Researcher: The target is CB1 cannabinoid receptor-interacting protein 1-like, from Haliotis.

Target sequence: MASNFKVFLAFTKQPKDEPVYQKQDGQRFSVCNTIKLNVNSTYTVSVVIRPQRTLLRLQIQGENLGLNQVKPERDDDDSCKYQASWVTVGFEQSKSAERKELPVVLEMSNGVYMKLALQCKFYPEEETQHCHWGQPLHNIEYECNVPDGCTYVDITSTKLL

Starting nanobody, numbered sequentially along the chain: QVQLQESGGGLVQPGGSLRLSCAASGRAFSSNSVSWFRQAPGKEREFVATAGVSPSLTFYADSVQGRFTVSRDNAKNTVYLQMNSLKPEDTAVYYCAILVRDLYAPGKYYWGQGTQVTVSS

Modeller: All structures and outcomes here are computed, and none has been measured in an experiment.

Researcher: The first round is Ser56Tyr, in the binder's CDR2, where the serine hydrogen-bonds to target Asn68. Does the variant hold on more tightly?

Modeller: Seemingly not; its predicted grip loosens. The tyrosine only grazes Asn68 and the hydrogen bond is gone, probably because its hydroxyl sits too far out to replace serine's. We keep Ser56.

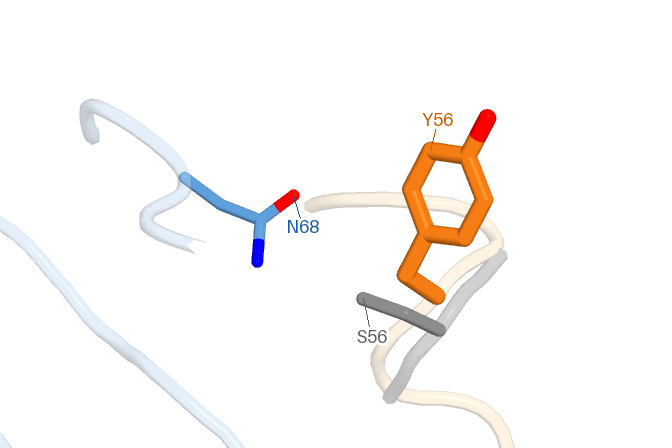
Ser56Tyr beside target Asn68, with the old side chain gray, the new one orange and target residues blue. Only one of the repeated predictions is pictured each time, with dashes for its possible hydrogen bonds; the text goes by what most predictions agree on, which may be fewer bonds.

Researcher: Leu103 in CDR3 rests against target Phe8 and Val48, and its backbone hydrogen-bonds to Asn139. Assume Leu103Tyr is introduced. Is binding predicted to drop?

Modeller: Yes, sharply. The variant has no reliable placement on the target, so I can't describe new contacts. A hydrophobic spot that suits leucine may not accommodate a longer, rigid ring with a polar tip. Leucine stays.

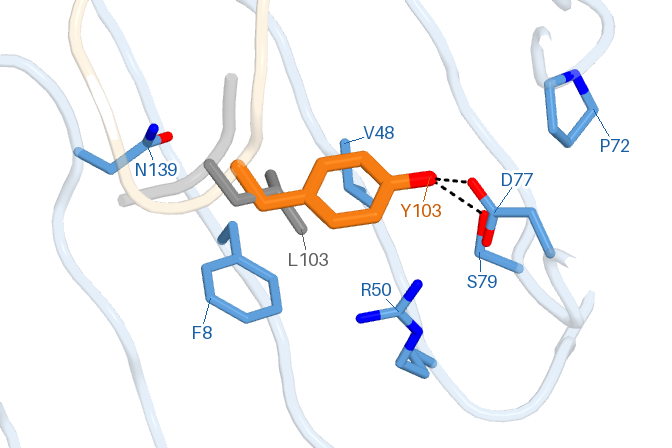
Leu103Tyr with target residues including Phe8, Val48 and Asn139.

Researcher: Ser30 in CDR1 has no consistent contact with the target. I need a binder at least as good as the baseline. Does Ser30Arg clear that bar?

Modeller: Yes, it's predicted to surpass it, and becomes the baseline. The arginine lies near target Lys71, another positive charge, which doesn't explain the gain. Elsewhere, binder Tyr104 picks up a hydrogen bond to target Lys6, while binder Leu99 eases away from Asp17.

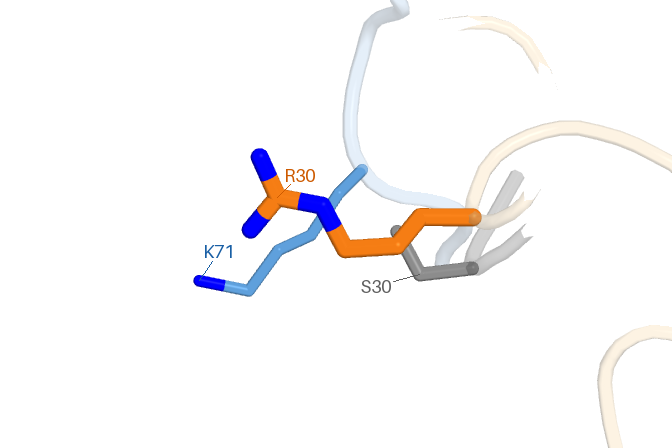
Ser30Arg near target Lys71.

Researcher: Phe59 in CDR2 lies against target Gln14 and Pro15. Is the effect of Phe59Tyr on predicted affinity positive, negative or null?

Modeller: Negative, so Phe59 stays. The tyrosine keeps both contacts, touches target Thr42 and hydrogen-bonds to Thr44, so the contacts don't account for the decline. Perhaps the new bond fails to repay the cost of stripping water from the hydroxyl.

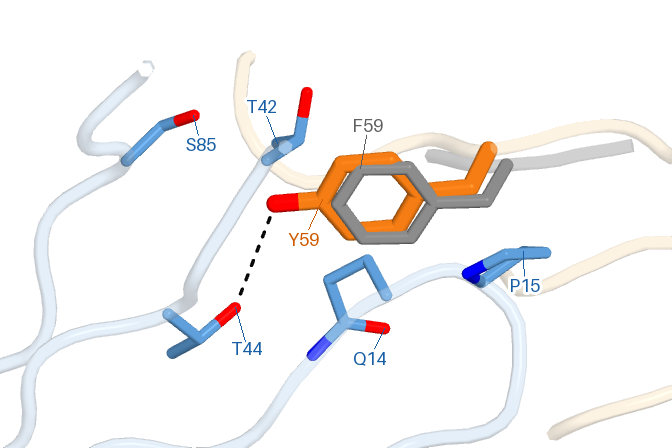
Phe59Tyr with target Gln14, Pro15, Thr42, Thr44 and Ser85.

Researcher: Tyr104 in CDR3 hydrogen-bonds to target Lys6 and Glu141 and presses against Phe8, Glu141 and Leu161. Does Tyr104Phe give a tighter hold?

Modeller: Seemingly not; the predicted grip loosens greatly, and no dependable binding arrangement emerges. Only the hydroxyl has been removed, which suggests that it helps seat the ring where charged and hydrophobic target residues meet. We keep tyrosine.

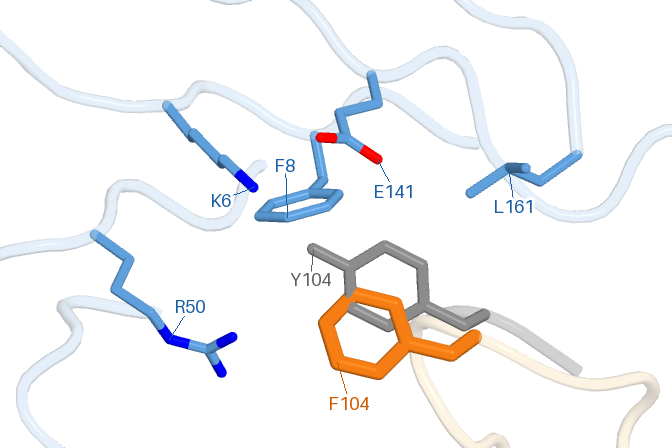
Tyr104Phe with target Lys6, Phe8, Arg50, Glu141 and Leu161.

Researcher: Leu99 in CDR3 only brushes target Asp17. Suppose we introduce Leu99Pro. Is binding expected to fall?

Modeller: Yes, steeply, and its position on the target becomes uncertain. Proline restricts the backbone and removes an amide hydrogen, so it may distort the base of CDR3, a loop that supplies much of the interface. Leu99 remains.

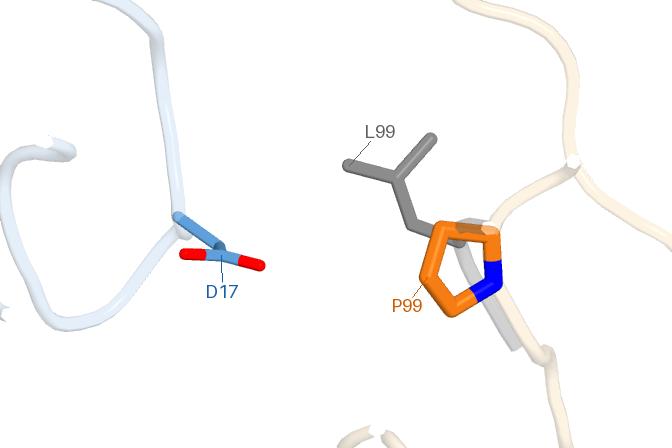
Leu99Pro overlaid on the baseline's pose, beside target Asp17.

Researcher: In this baseline, Asn32 in CDR1 makes no lasting target contact. Is Asn32Val at least as good?

Modeller: No, it's predicted to fall short, so we keep asparagine. Valine makes no lasting contact either, but its neighbors shift. Binder Arg27 gains a salt bridge to target Glu73, and Arg30 leans on Lys71. Binder Ser31 loses its hydrogen bonds to the backbone of both those residues, and Tyr104 loses its bond to Lys6. Asn32 may help shape the loop.

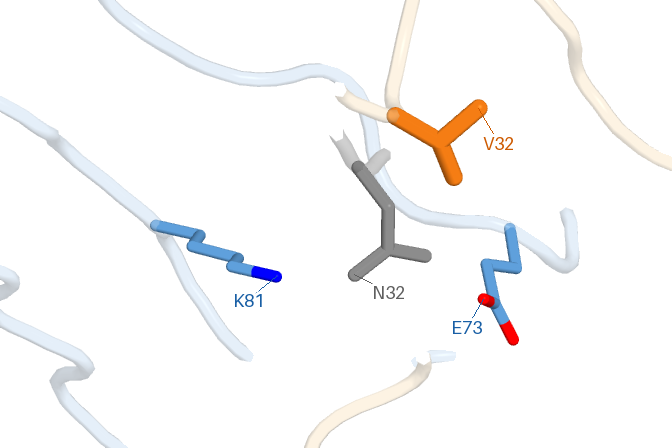
Asn32Val with target Glu73 and Lys81.

Researcher: Take Leu99His, again replacing the leucine that skims target Asp17. Is its effect on affinity positive, negative or null?

Modeller: Null, in the prediction. Histidine sits against Asp17 and hydrogen-bonds to it, and binder Tyr109 bonds to the backbone of Lys16. However, binder Tyr104 loses its bond to Lys6 and its packing against Glu141. Gains and losses may cancel, and the baseline is unchanged.

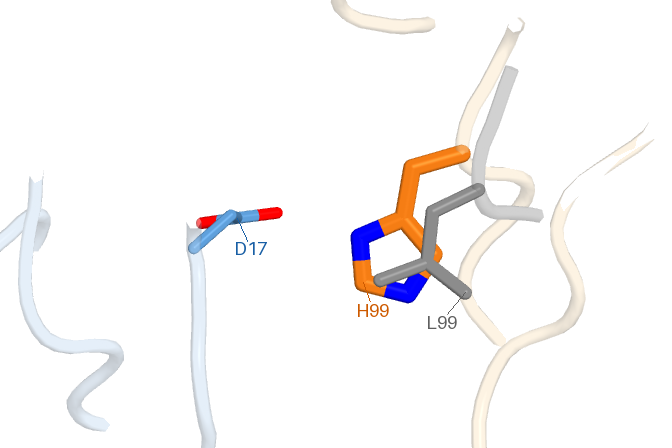
Leu99His beside target Asp17.

Researcher: Tyr109 in CDR3 hardly reaches target Lys16 in the baseline. Does Tyr109Arg hold the target more tightly?

Modeller: Seemingly yes, so this predicted gain joins Ser30Arg in the baseline. The arginine hydrogen-bonds to the backbone of Lys16. Binder Leu99 settles against Asp17, although Arg101 loses its salt bridge there. A long, flexible hydrogen-bond donor plausibly reaches the backbone oxygen more easily, and its charge may suit the nearby acidic Asp17 and Glu18.

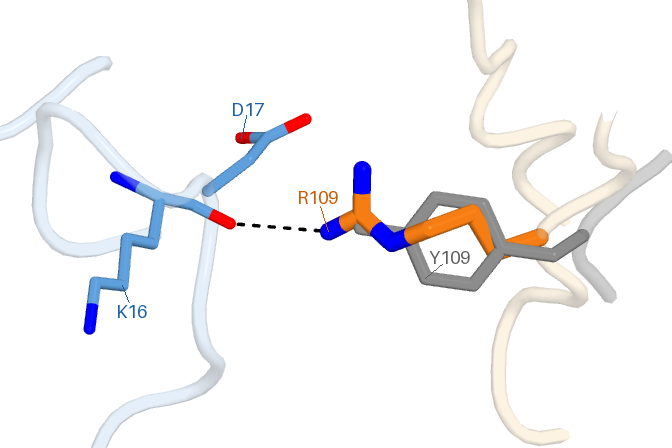
Tyr109Arg with target Lys16 and Asp17.

Researcher: Ser54 in CDR2 nestles against target Asn68 and hydrogen-bonds to it. Assume we make Ser54Phe. Is binding predicted to weaken?

Modeller: Yes, by a large margin. The ring lies against Asn68 and Val70 but cannot replace serine's hydrogen bond. Binder Ser56 also loses its bond to Asn68, and Leu57 trades contact with Asn68 for Gln83. New bonds from binder Thr50 and Asp102 don't compensate. As at position 56, a small polar residue seems to fit best, so serine stays.

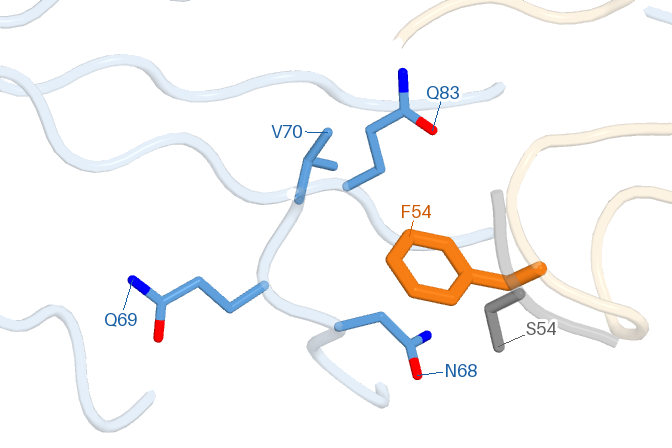
Ser54Phe with target Asn68, Gln69, Val70 and Gln83.

Researcher: With Arg109 in place, binder Tyr104 contacts target Phe8, Glu141 and Leu161, and hydrogen-bonds to Glu141. Does Tyr104Phe match or beat this baseline?

Modeller: No, it's predicted to fall far short. Phenylalanine keeps only the Phe8 contact, and binder Leu57 loses touch with Asn68. Seeing a large decline in two backgrounds strengthens the inference that the hydroxyl helps position this ring. Tyrosine stays.

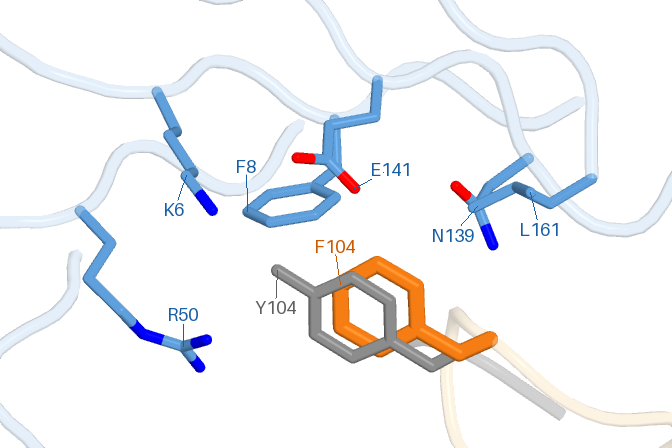
Tyr104Phe with target residues including Phe8, Glu141 and Leu161.

Researcher: What about Tyr104Glu, replacing that same ring and its bond to target Glu141? Is the effect positive, negative or null?

Modeller: Strongly negative for predicted affinity, so it isn't kept. The glutamate lands near Glu141, where the two negative charges probably repel, and the packing against Phe8 and Leu161 disappears. In CDR1, Arg27 gains contact with target Arg74, while Ser31 loses its bond to the Lys71 backbone.

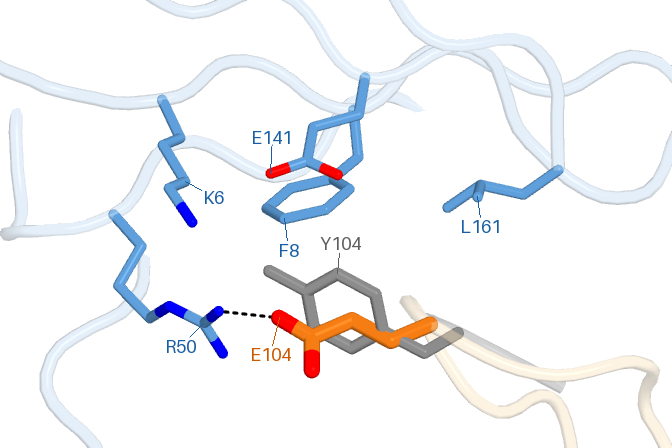
Tyr104Glu with target Lys6, Phe8, Arg50, Glu141 and Leu161.

Researcher: Binder Leu99 now sits against target Asp17. Does Leu99His tighten the hold in this setting?

Modeller: Seemingly not; the predicted grip stays similar. Histidine hydrogen-bonds to both the side chain and backbone of Asp17. Binder Ser31 swaps its Lys71 bond for one to Glu73, and Tyr104 loses packing against Glu141. Polar bonds here may be worth no more than leucine's contact, and we retain leucine.

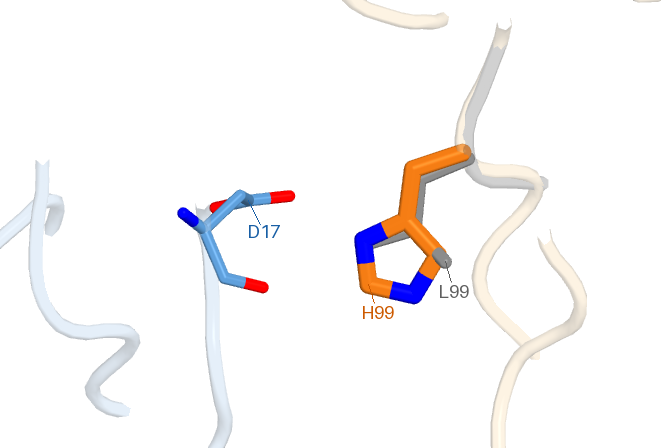
Leu99His next to target Asp17.

Researcher: Assume Tyr104Val replaces the binder tyrosine that touches target Phe8, Glu141 and Leu161. Is binding predicted to drop?

Modeller: Yes, though less severely than with phenylalanine or glutamate. Valine just brushes Leu161, and binder Arg101 regains its salt bridge to Asp17. None of the replacements combines a ring with a hydroxyl, which may be why all fare worse. The contacts don't clearly explain why valine costs less than phenylalanine. We keep Tyr104.

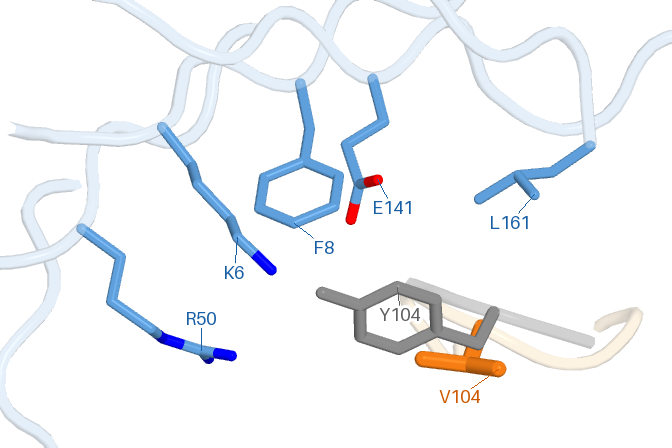
Tyr104Val with target Lys6, Phe8, Arg50, Glu141 and Leu161.

Researcher: Gly107 in CDR3 has no regular contact with the target. Does Gly107Phe at least equal the baseline?

Modeller: Yes, it's predicted to exceed it, and we carry it forward. The ring lies across target Ala10, Thr12, His138 and Asn139, and its backbone hydrogen-bonds to His138. Binder Arg101 gains a bond to Thr12, and Thr50 one to the Pro15 backbone. Binder Ser31, Leu103 and Tyr104 lose their bonds to Lys71, Asn139 and Glu141, respectively. Covering strand surface that glycine leaves bare probably outweighs those losses.

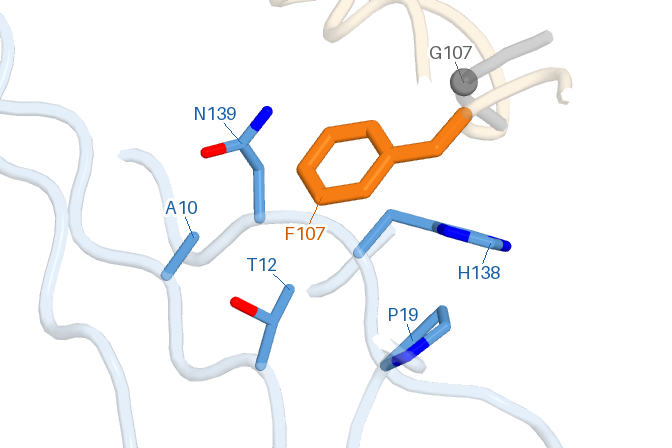
Gly107Phe with target Ala10, Thr12, Pro19, His138 and Asn139.

Researcher: Ala28 in CDR1 makes only glancing contact with target Glu73. Is the effect of Ala28Asn positive, negative or null?

Modeller: Null for predicted affinity, so alanine stays. Asn28 hydrogen-bonds to Glu73 through its backbone, which needs no particular side chain and may explain the small effect. Binder Tyr104 regains its bond to Lys6, while Arg27 loses contact with Arg74.

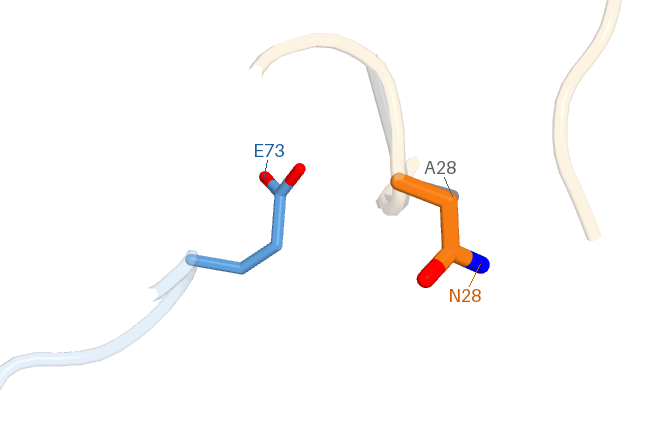
Ala28Asn beside target Glu73.

Researcher: Which design comes out best overall?

Modeller: The one carrying Ser30Arg+Gly107Phe+Tyr109Arg. It is predicted to bind far better than the starting nanobody, with a confidently modelled interface.

Its sequence: QVQLQESGGGLVQPGGSLRLSCAASGRAFRSNSVSWFRQAPGKEREFVATAGVSPSLTFYADSVQGRFTVSRDNAKNTVYLQMNSLKPEDTAVYYCAILVRDLYAPFKRYWGQGTQVTVSS

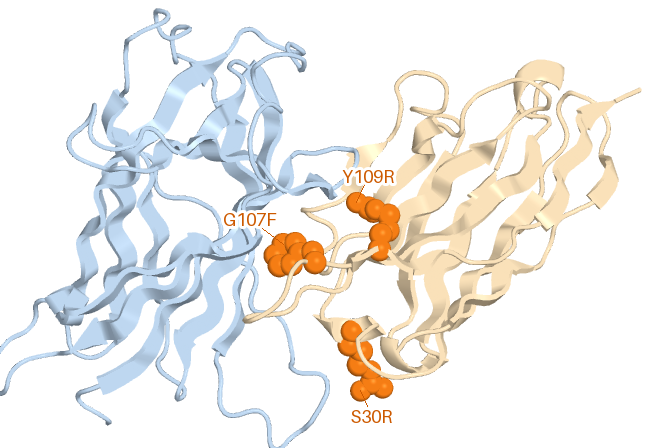
The whole final complex, with the target pale blue, the binder pale orange and side chains that differ from the start as orange spheres.

Researcher: What does this target want from a binder?

Modeller: The predictions favor a CDR3 that covers the target's strands with well-fitted hydrophobic and aromatic side chains. Binder Leu103 sits on Phe8 and Val48, Tyr104 on Phe8, and Phe107 across Ala10, Thr12, His138 and Asn139. Position 104 prefers tyrosine to every replacement tried, although its Glu141 bond is absent from the final model.

Around target Asp17, they favor long, positive hydrogen-bond donors. Binder Arg101 forms a salt bridge with it, and Arg109 reaches the backbone of Lys16 and Asp17. Position 99 accepts leucine or histidine.

In CDR2, they favor small serines at 54 and 56 to bond with target Asn68, and phenylalanine at 59 against Gln14 and Thr42. In CDR1, they favor keeping Asn32 and placing arginine at 30, where it finally rests against target Glu73.

The predictions argue against bulky rings at binder positions 54 and 56, tyrosine at 59 or 103, proline at 99 and a negative charge facing target Glu141. An extra hydrogen bond alone is no assurance of better predicted binding, as Phe59Tyr, Leu99His and Ala28Asn show.